User: Which surface does this minibinder cover on its target, an endoribonuclease L-PSP/chorismate mutase-like protein from leotiomyceta?

Target: MSKTVQTVDLSNTAGLYYGPATVSSGRVLHISGQPGNMKNGYVPDDYESQIHLCLFNLRKLIIATGANIEHIAKLNVYIVNYDVSNRKHAKPSNRFFSRHRPAQTLGPVPKLAVPSWLIKIDAAIAFPQP

Starting binder: SNGGLLEVDDPEKADKVIDFLKEKHGLEITDKEIYSQGDTEVVLDLSKGDTQIEILTRYPKEMLIFAKNGKKIIEDIKKFLNQ

The predicted pose of the binder on its target:
Amino acid sequence: MSKTVQTVDLSNTAGLYYGPATVSSGRVLHISGQPGNMKNGYVPDDYESQIHLCLFNLRKLIIATGANIEHIAKLNVYIVNYDVSNRKHAKPSNRFFSRHRPAQTLGPVPKLAVPSWLIKIDAAIAFPQP
Amino acid sequence: SNGGLLEVDDPEKADKVIDFLKEKHGLEITDKEIYSQGDTEVVLDLSKGDTQIEILTRYPKEMLIFAKNGKKIIEDIKKFLNQ
Repeated sequence: MSKTVQTVDLSNTAGLYYGPATVSSGRVLHISGQPGNMKNGYVPDDYESQIHLCLFNLRKLIIATGANIEHIAKLNVYIVNYDVSNRKHAKPSNRFFSRHRPAQTLGPVPKLAVPSWLIKIDAAIAFPQP
Repeated sequence: SNGGLLEVDDPEKADKVIDFLKEKHGLEITDKEIYSQGDTEVVLDLSKGDTQIEILTRYPKEMLIFAKNGKKIIEDIKKFLNQ
């Protein structure tokens, strides 16, 4: 059975936690970068809270438009003060994506547009065919 | 930090936490949103003064509790759930 979003692996990529590429068709939802804020706009000052809120804010948009996490084709992750030796986003991300391996870019950045933002995620979502 | 995060692996405890917040800390529910597309997700907002608590549940496995100006409340929830 054909998946809406299909990960494309090379011989040396099957073990990666993300897909090196994905192929999809149909309508595409482009999601603006989601910060890690509570619904009222408050941004907690700790990285772990912002990770969870960011992923939840992304999930809300995906569900609201009729898609699922498995329909994420590509995401870009922007992290302030990224620590490669302590990947605090790994557990929440693994729980969020489960077995889905979308194409992904993770970019450490010196700042985001708002000084309190420590993480931001944008995504492209492929809708399943009716 | 004035904030806080609590991750709970049992969303069925949500009602107990909500009752605890209302009774022990005087918080009032200010908003509730339900997102349902296969999985049901509930966002519940509670507040009192400058304190705001947001509870996110994803049935069946996940409850996340976030606080603005509620660090002590987060710690009290932890103690309540560990009893």

Expert: Its strands and loops lie across a target helix bearing H52, L53, F56 and R59, reaching the M38 to D45 loop and R95. All structures and outcomes here are computed, with no experimental confirmation.

User: What does the binder mutant L5->F + E62->R do?

Expert: L5 rests on target E48, S49 and H52, and E62 pairs with target R95. Predicted affinity is higher, making this the parent sequence. F5 covers the same residues, perhaps more fully, while R62 lies against R95 despite their like charges.

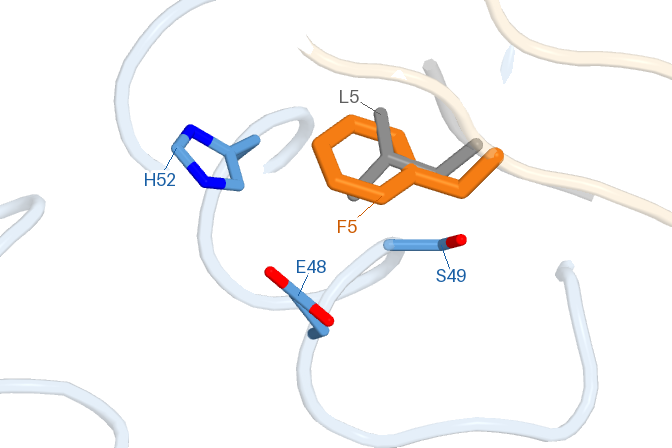
L5->F beside target E48, S49 and H52, with the old side chain gray, the new one orange and target residues blue. Here and below, any dashes link polar atoms that lie close in one sampled model; the description keeps to bonds found in a majority of the models.

User: And E41->I + R62->Q + A67->M?

Expert: E41 pairs with target R59, R62 contacts target R95, and A67 grazes target M38 and Y42. Predicted affinity is about level, so the parent stays. I41 trades the salt bridge for possibly equivalent packing on target F56 and R59. Q62 still meets R95, and M67 remains peripheral.

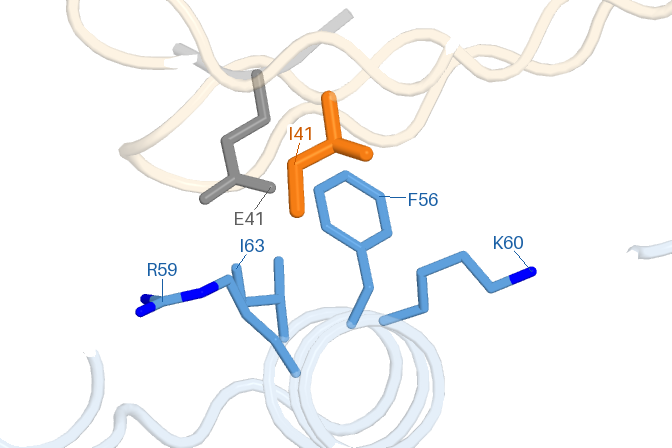
E41->I with target F56, R59, K60 and I63.

User: What about E33->I + P60->F + L64->R?

Expert: E33 bridges to target K39, P60 skims target R95, and L64 sits on target H52. The mutant has lower predicted affinity. F60 reaches target I69 and F96, and R64 hydrogen-bonds to H52, but losing the bridge and putting more positive charge near R95 may outweigh that.

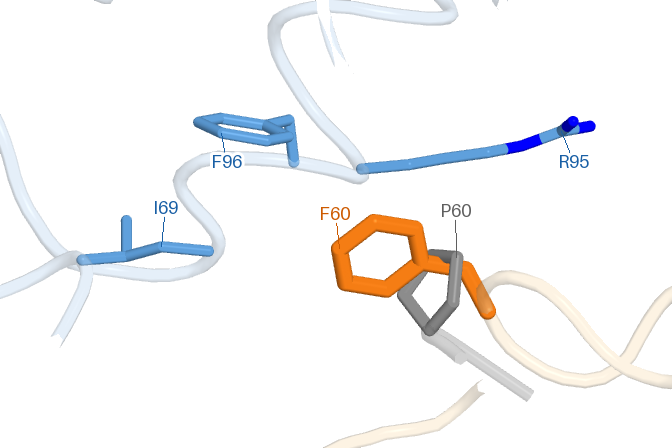
P60->F with target I69, R95 and F96.

User: How does Q52->E + L64->F + K68->T fare?

Expert: Q52 hydrogen-bonds to target N40, while L64 and K68 contact target H52 and Y42. Predicted affinity is lower. The mutant's placement is too uncertain for contacts to explain why.

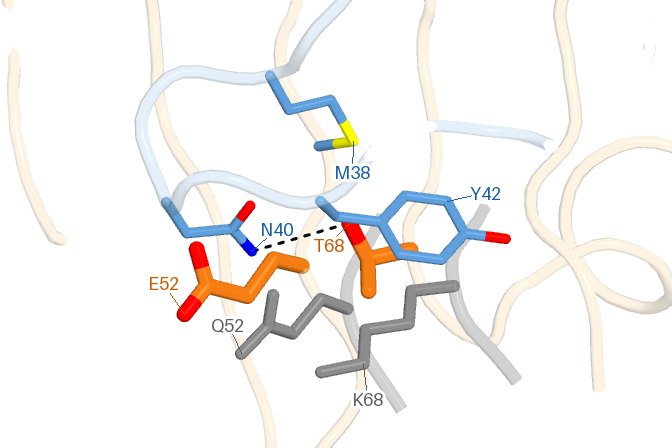
K68->T and Q52->E with target M38, N40 and Y42.

User: Take E7->V + F66->L + A67->M.

Expert: E7 lies near the like-charged target E48, F66 nestles among target M38, S49, H52 and L53, and A67 hardly makes contact. Predicted affinity comes out lower. V7 and M67 only brush the target. L66 touches target L53 and F56 but leaves the ring's other partners, probably underfilling that space.

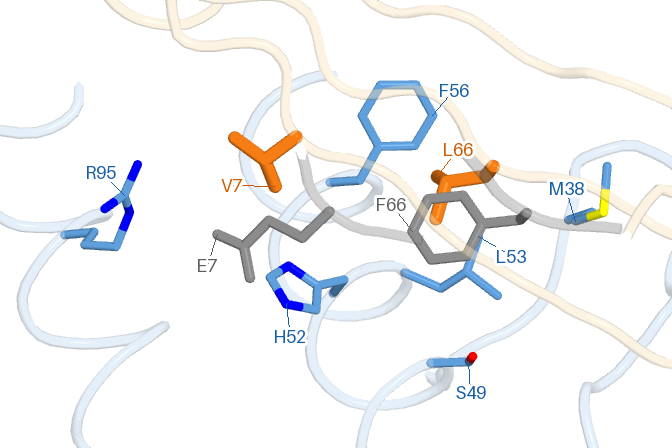
F66->L and E7->V with target M38, S49, H52, L53, F56 and R95.

User: What happens with E7->F + P60->A + R62->E?

Expert: E7 neighbors target E48, and P60 and R62 adjoin target R95. Predicted affinity barely moves, and the parent stands. F7 grazes R95, A60 has no lasting contact, and E62 restores the original salt bridge. That suggests F5 supplied the earlier gain, though it is never changed alone.

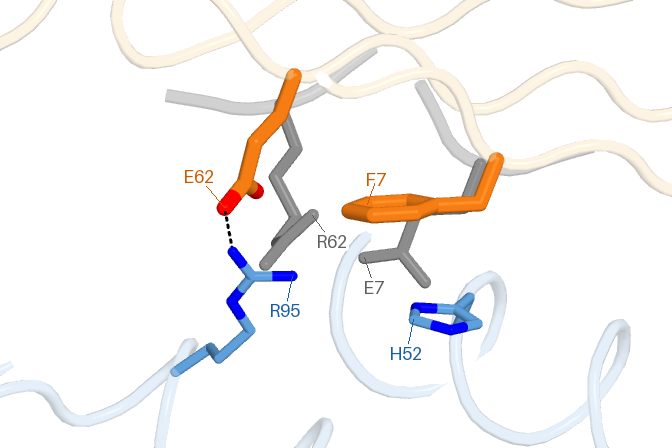
R62->E and E7->F with target H52 and R95.

User: And S1->D + Q37->K + E54->F?

Expert: S1 hydrogen-bonds to target D45, Q37 to the target's G66 backbone, and E54 to its K39 backbone, while also touching target M38. Predicted affinity is essentially unchanged, so nothing carries forward. Those bonds all go, but F54 stays against M38, where nonpolar packing may compensate.

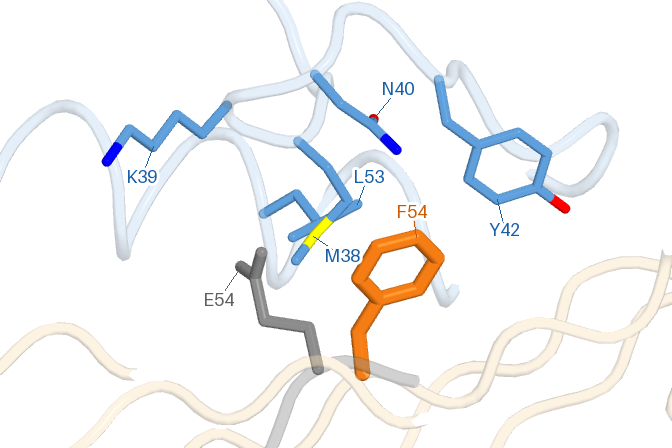
E54->F with target M38, K39, N40, Y42 and L53.

User: How about S1->A + D31->E + E54->N?

Expert: S1 bonds to target D45, D31 pairs with target K39, and E54 meets target M38 and K39. Here predicted affinity is lower. No reliable binding arrangement emerges, leaving the cause unclear.

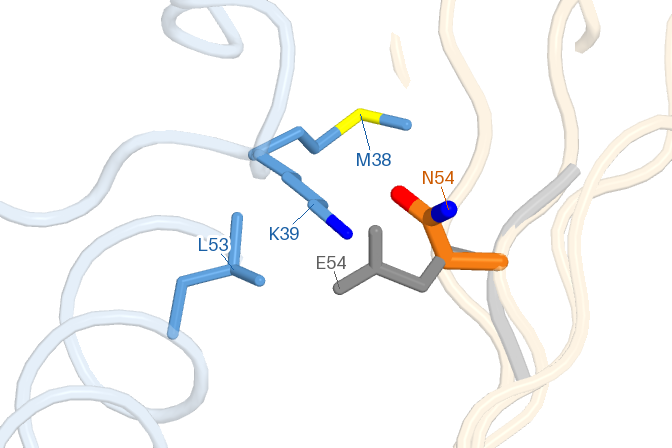
E54->N with target M38, K39 and L53.

User: What does Q37->K + V43->A + D45->F give?

Expert: Q37 bonds to the target's G66 backbone, V43 touches target F56, and binder D45 pairs with target K39. Predicted affinity is similar, and the parent remains. K37 only skims the target, A43 still reaches F56, and F45 leans on K39. That lysine keeps other acidic partners, which may make this bridge dispensable.

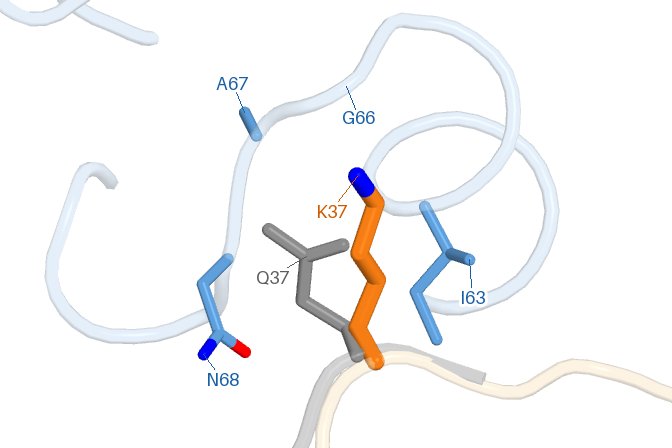
Q37->K with target I63, G66, A67 and N68.

User: And F66->L + K68->E?

Expert: F66 spans target M38, S49, H52 and L53, and K68 lies along target Y42. Lower affinity is predicted. E68 keeps Y42 and bonds to target N40, but binder Q52 loses its own bond there. L66 retains only L53, again suggesting that leucine is too small.

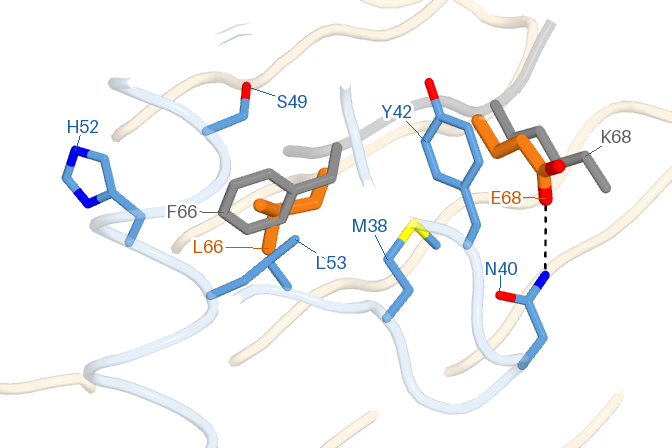
F66->L and K68->E with target M38, N40, Y42, S49, H52 and L53.

User: What comes of G3->S + Q52->N + L56->I?

Expert: G3 scarcely reaches target Y42, Q52 bonds to target N40, and L56 rests on target F56. Predicted affinity is higher, and this becomes the parent sequence. S3 fits against target Y42 and P44 and hydrogen-bonds to target D45 and D46. Since N52 and I56 keep their predecessors' partners, the likeliest contributor is serine, whose small hydroxyl-bearing side chain suits an acidic loop.

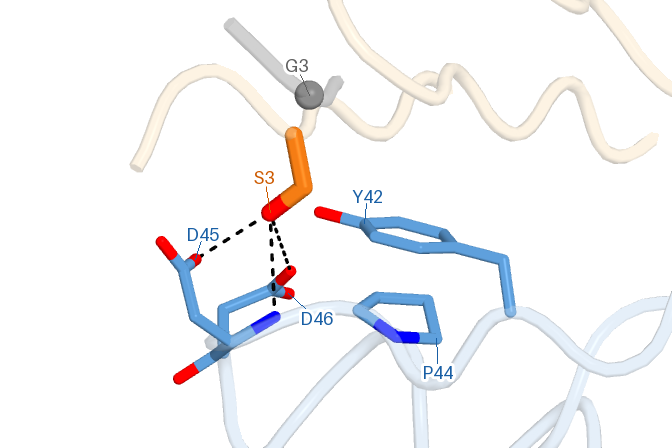
G3->S with target Y42, P44, D45 and D46.

User: How does D31->N + E41->R + L64->F compare?

Expert: D31 and E41 pair with target K39 and R59, and L64 touches target H52. Predicted affinity holds roughly steady, so the parent is kept. The binder shifts and both bridges disappear. R41 settles on target I63 and F64 on target F56 and R59, perhaps offsetting the loss.

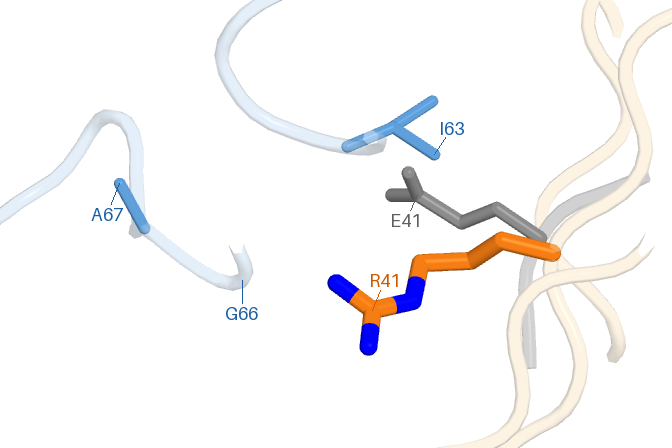
E41->R with target I63, G66 and A67, the old binder overlaid on the new pose.

User: And V43->Y + D45->Y + F66->M?

Expert: V43 touches target F56, binder D45 now just grazes target K39, and F66 spans target M38, S49, H52 and L53. This mutant's predicted affinity is lower. Both tyrosines reach target K60, but position 43 leaves F56, M66 misses H52, and binder S3 loses part of its hold. Flexible methionine may replace a flat ring poorly.

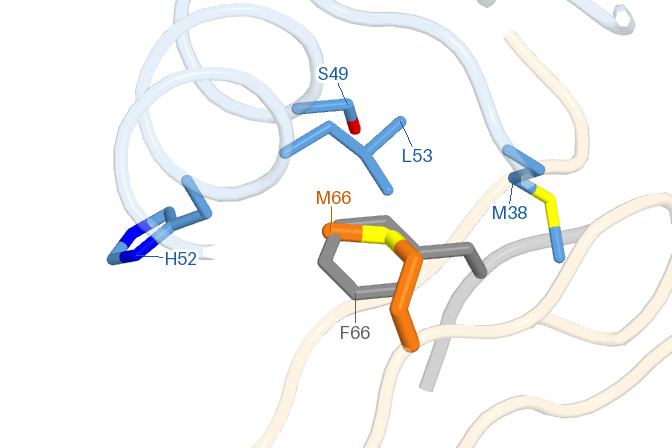
F66->M with target M38, S49, H52 and L53.

User: What about S3->E + Y59->H + R62->F?

Expert: S3 bonds to target D45 and D46, Y59 lies on target F56, R59 and F96, and R62 meets target R95. Predicted affinity ends up lower. F62 keeps R95, but H59 has no stable contact. E3 gives up serine's bonds and brings a negative charge near target D45, a probable repulsion.

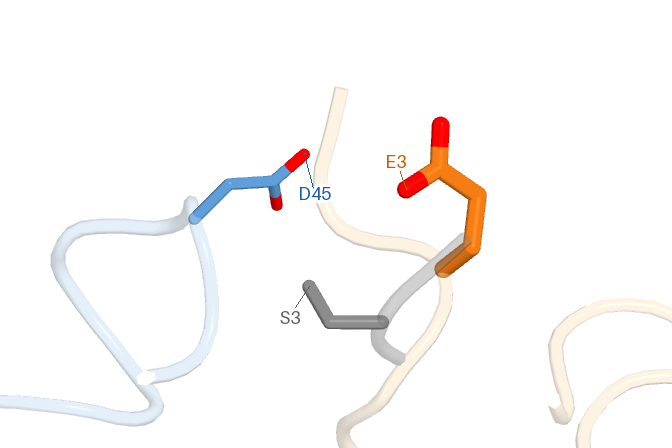
S3->E near target D45, the old binder overlaid on the new pose.

User: How does G38->N + Y59->D + E75->K do?

Expert: G38 and E75 have no consistent target contact, while Y59 covers target F56, R59 and F96. Higher affinity is predicted, so this is now the parent sequence. N38 and K75 remain out of contact. D59 keeps F56 and forms a salt bridge with target R59, and binder E33 gains one with target K60. Better charge matching on this basic stretch plausibly helps.

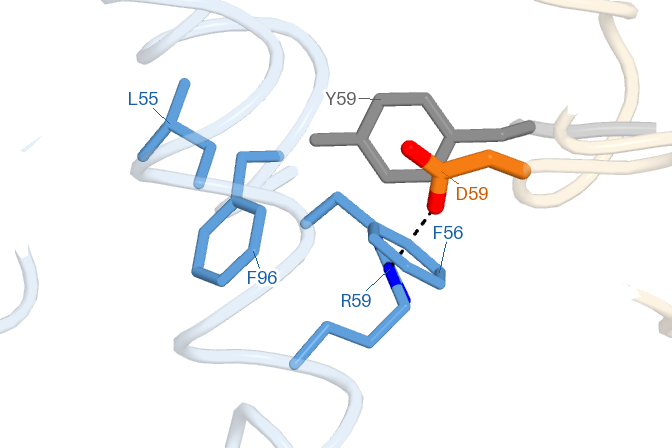
Y59->D with target L55, F56, R59 and F96.

User: And E33->D + D59->K + K68->V?

Expert: E33 pairs with target K39 and K60, D59 with target R59, and K68 lies on target Y42. Predicted affinity is much lower. The binder moves, D33 and K59 lose contact, V68 meets target M38, and binder S3 loses bonds to the acidic loop. Shortening one acid and reversing another's charge probably undoes the match to the basic residues.

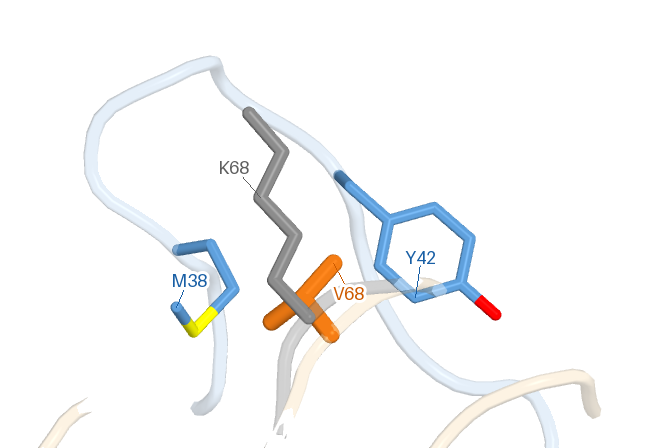
K68->V with target M38 and Y42, the old binder overlaid on the new pose.

User: What does R62->E + F66->L do?

Expert: R62 rests against target R95, and F66 among target M38, S49, H52 and L53. Predicted affinity is far lower. E62 pairs with R95, but L66 loses M38 and H52, and binder D59 loses its bridge to target R59. R62->E appeared in a neutral mutant earlier, so losing the ring is the stronger suspect.

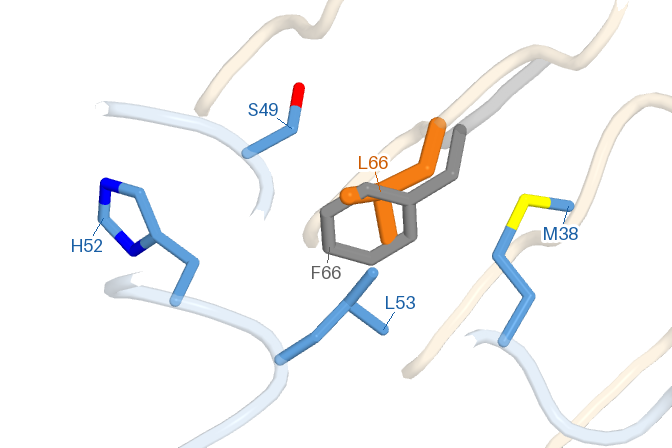
F66->L with target M38, S49, H52 and L53.

User: Which design is best overall?

Expert: The one combining L5->F + E62->R, G3->S + Q52->N + L56->I and G38->N + Y59->D + E75->K. Its predicted affinity is much higher than the starting binder's, and its interface is modelled with confidence.

Final binder: SNSGFLEVDDPEKADKVIDFLKEKHGLEITDKEIYSQNDTEVVLDLSKGDTNIEIITRDPKRMLIFAKNGKKIIKDIKKFLNQ

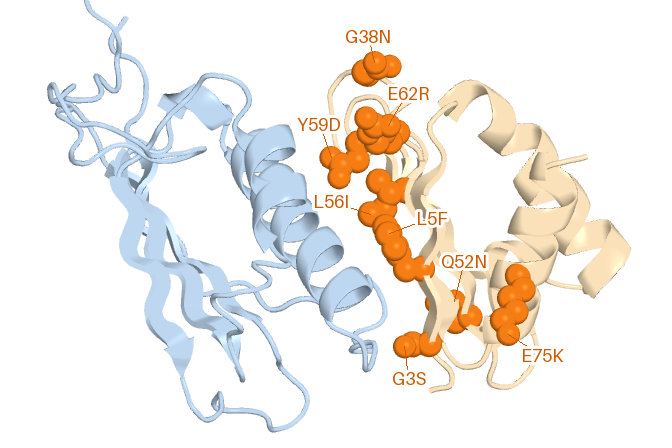
The final complex, target pale blue and binder pale orange, with side chains that differ from the start as orange spheres.

User: What does this target want from a binder?

Expert: Mutations came in groups, so individual roles are inferred. The predictions favor aromatic rings on the target helix: binder F66 among target M38, S49, H52 and L53, and binder F5 over target E48, S49 and H52. They also favor a small hydrogen-bond donor, binder S3, at target D45 and D46, and acids facing the basic residues, with binder E33 reaching target K39 and K60 and binder D59 meeting target R59. Binder N52, I56 and K68 supply supporting contacts with target N40, F56 and Y42, while binder positions 37, 41 and 62 appear more tolerant.

On the binder, the predictions argue against leucine or methionine at 66, an acid at 3, lysine at 59, and a shorter or nonpolar side chain at 33.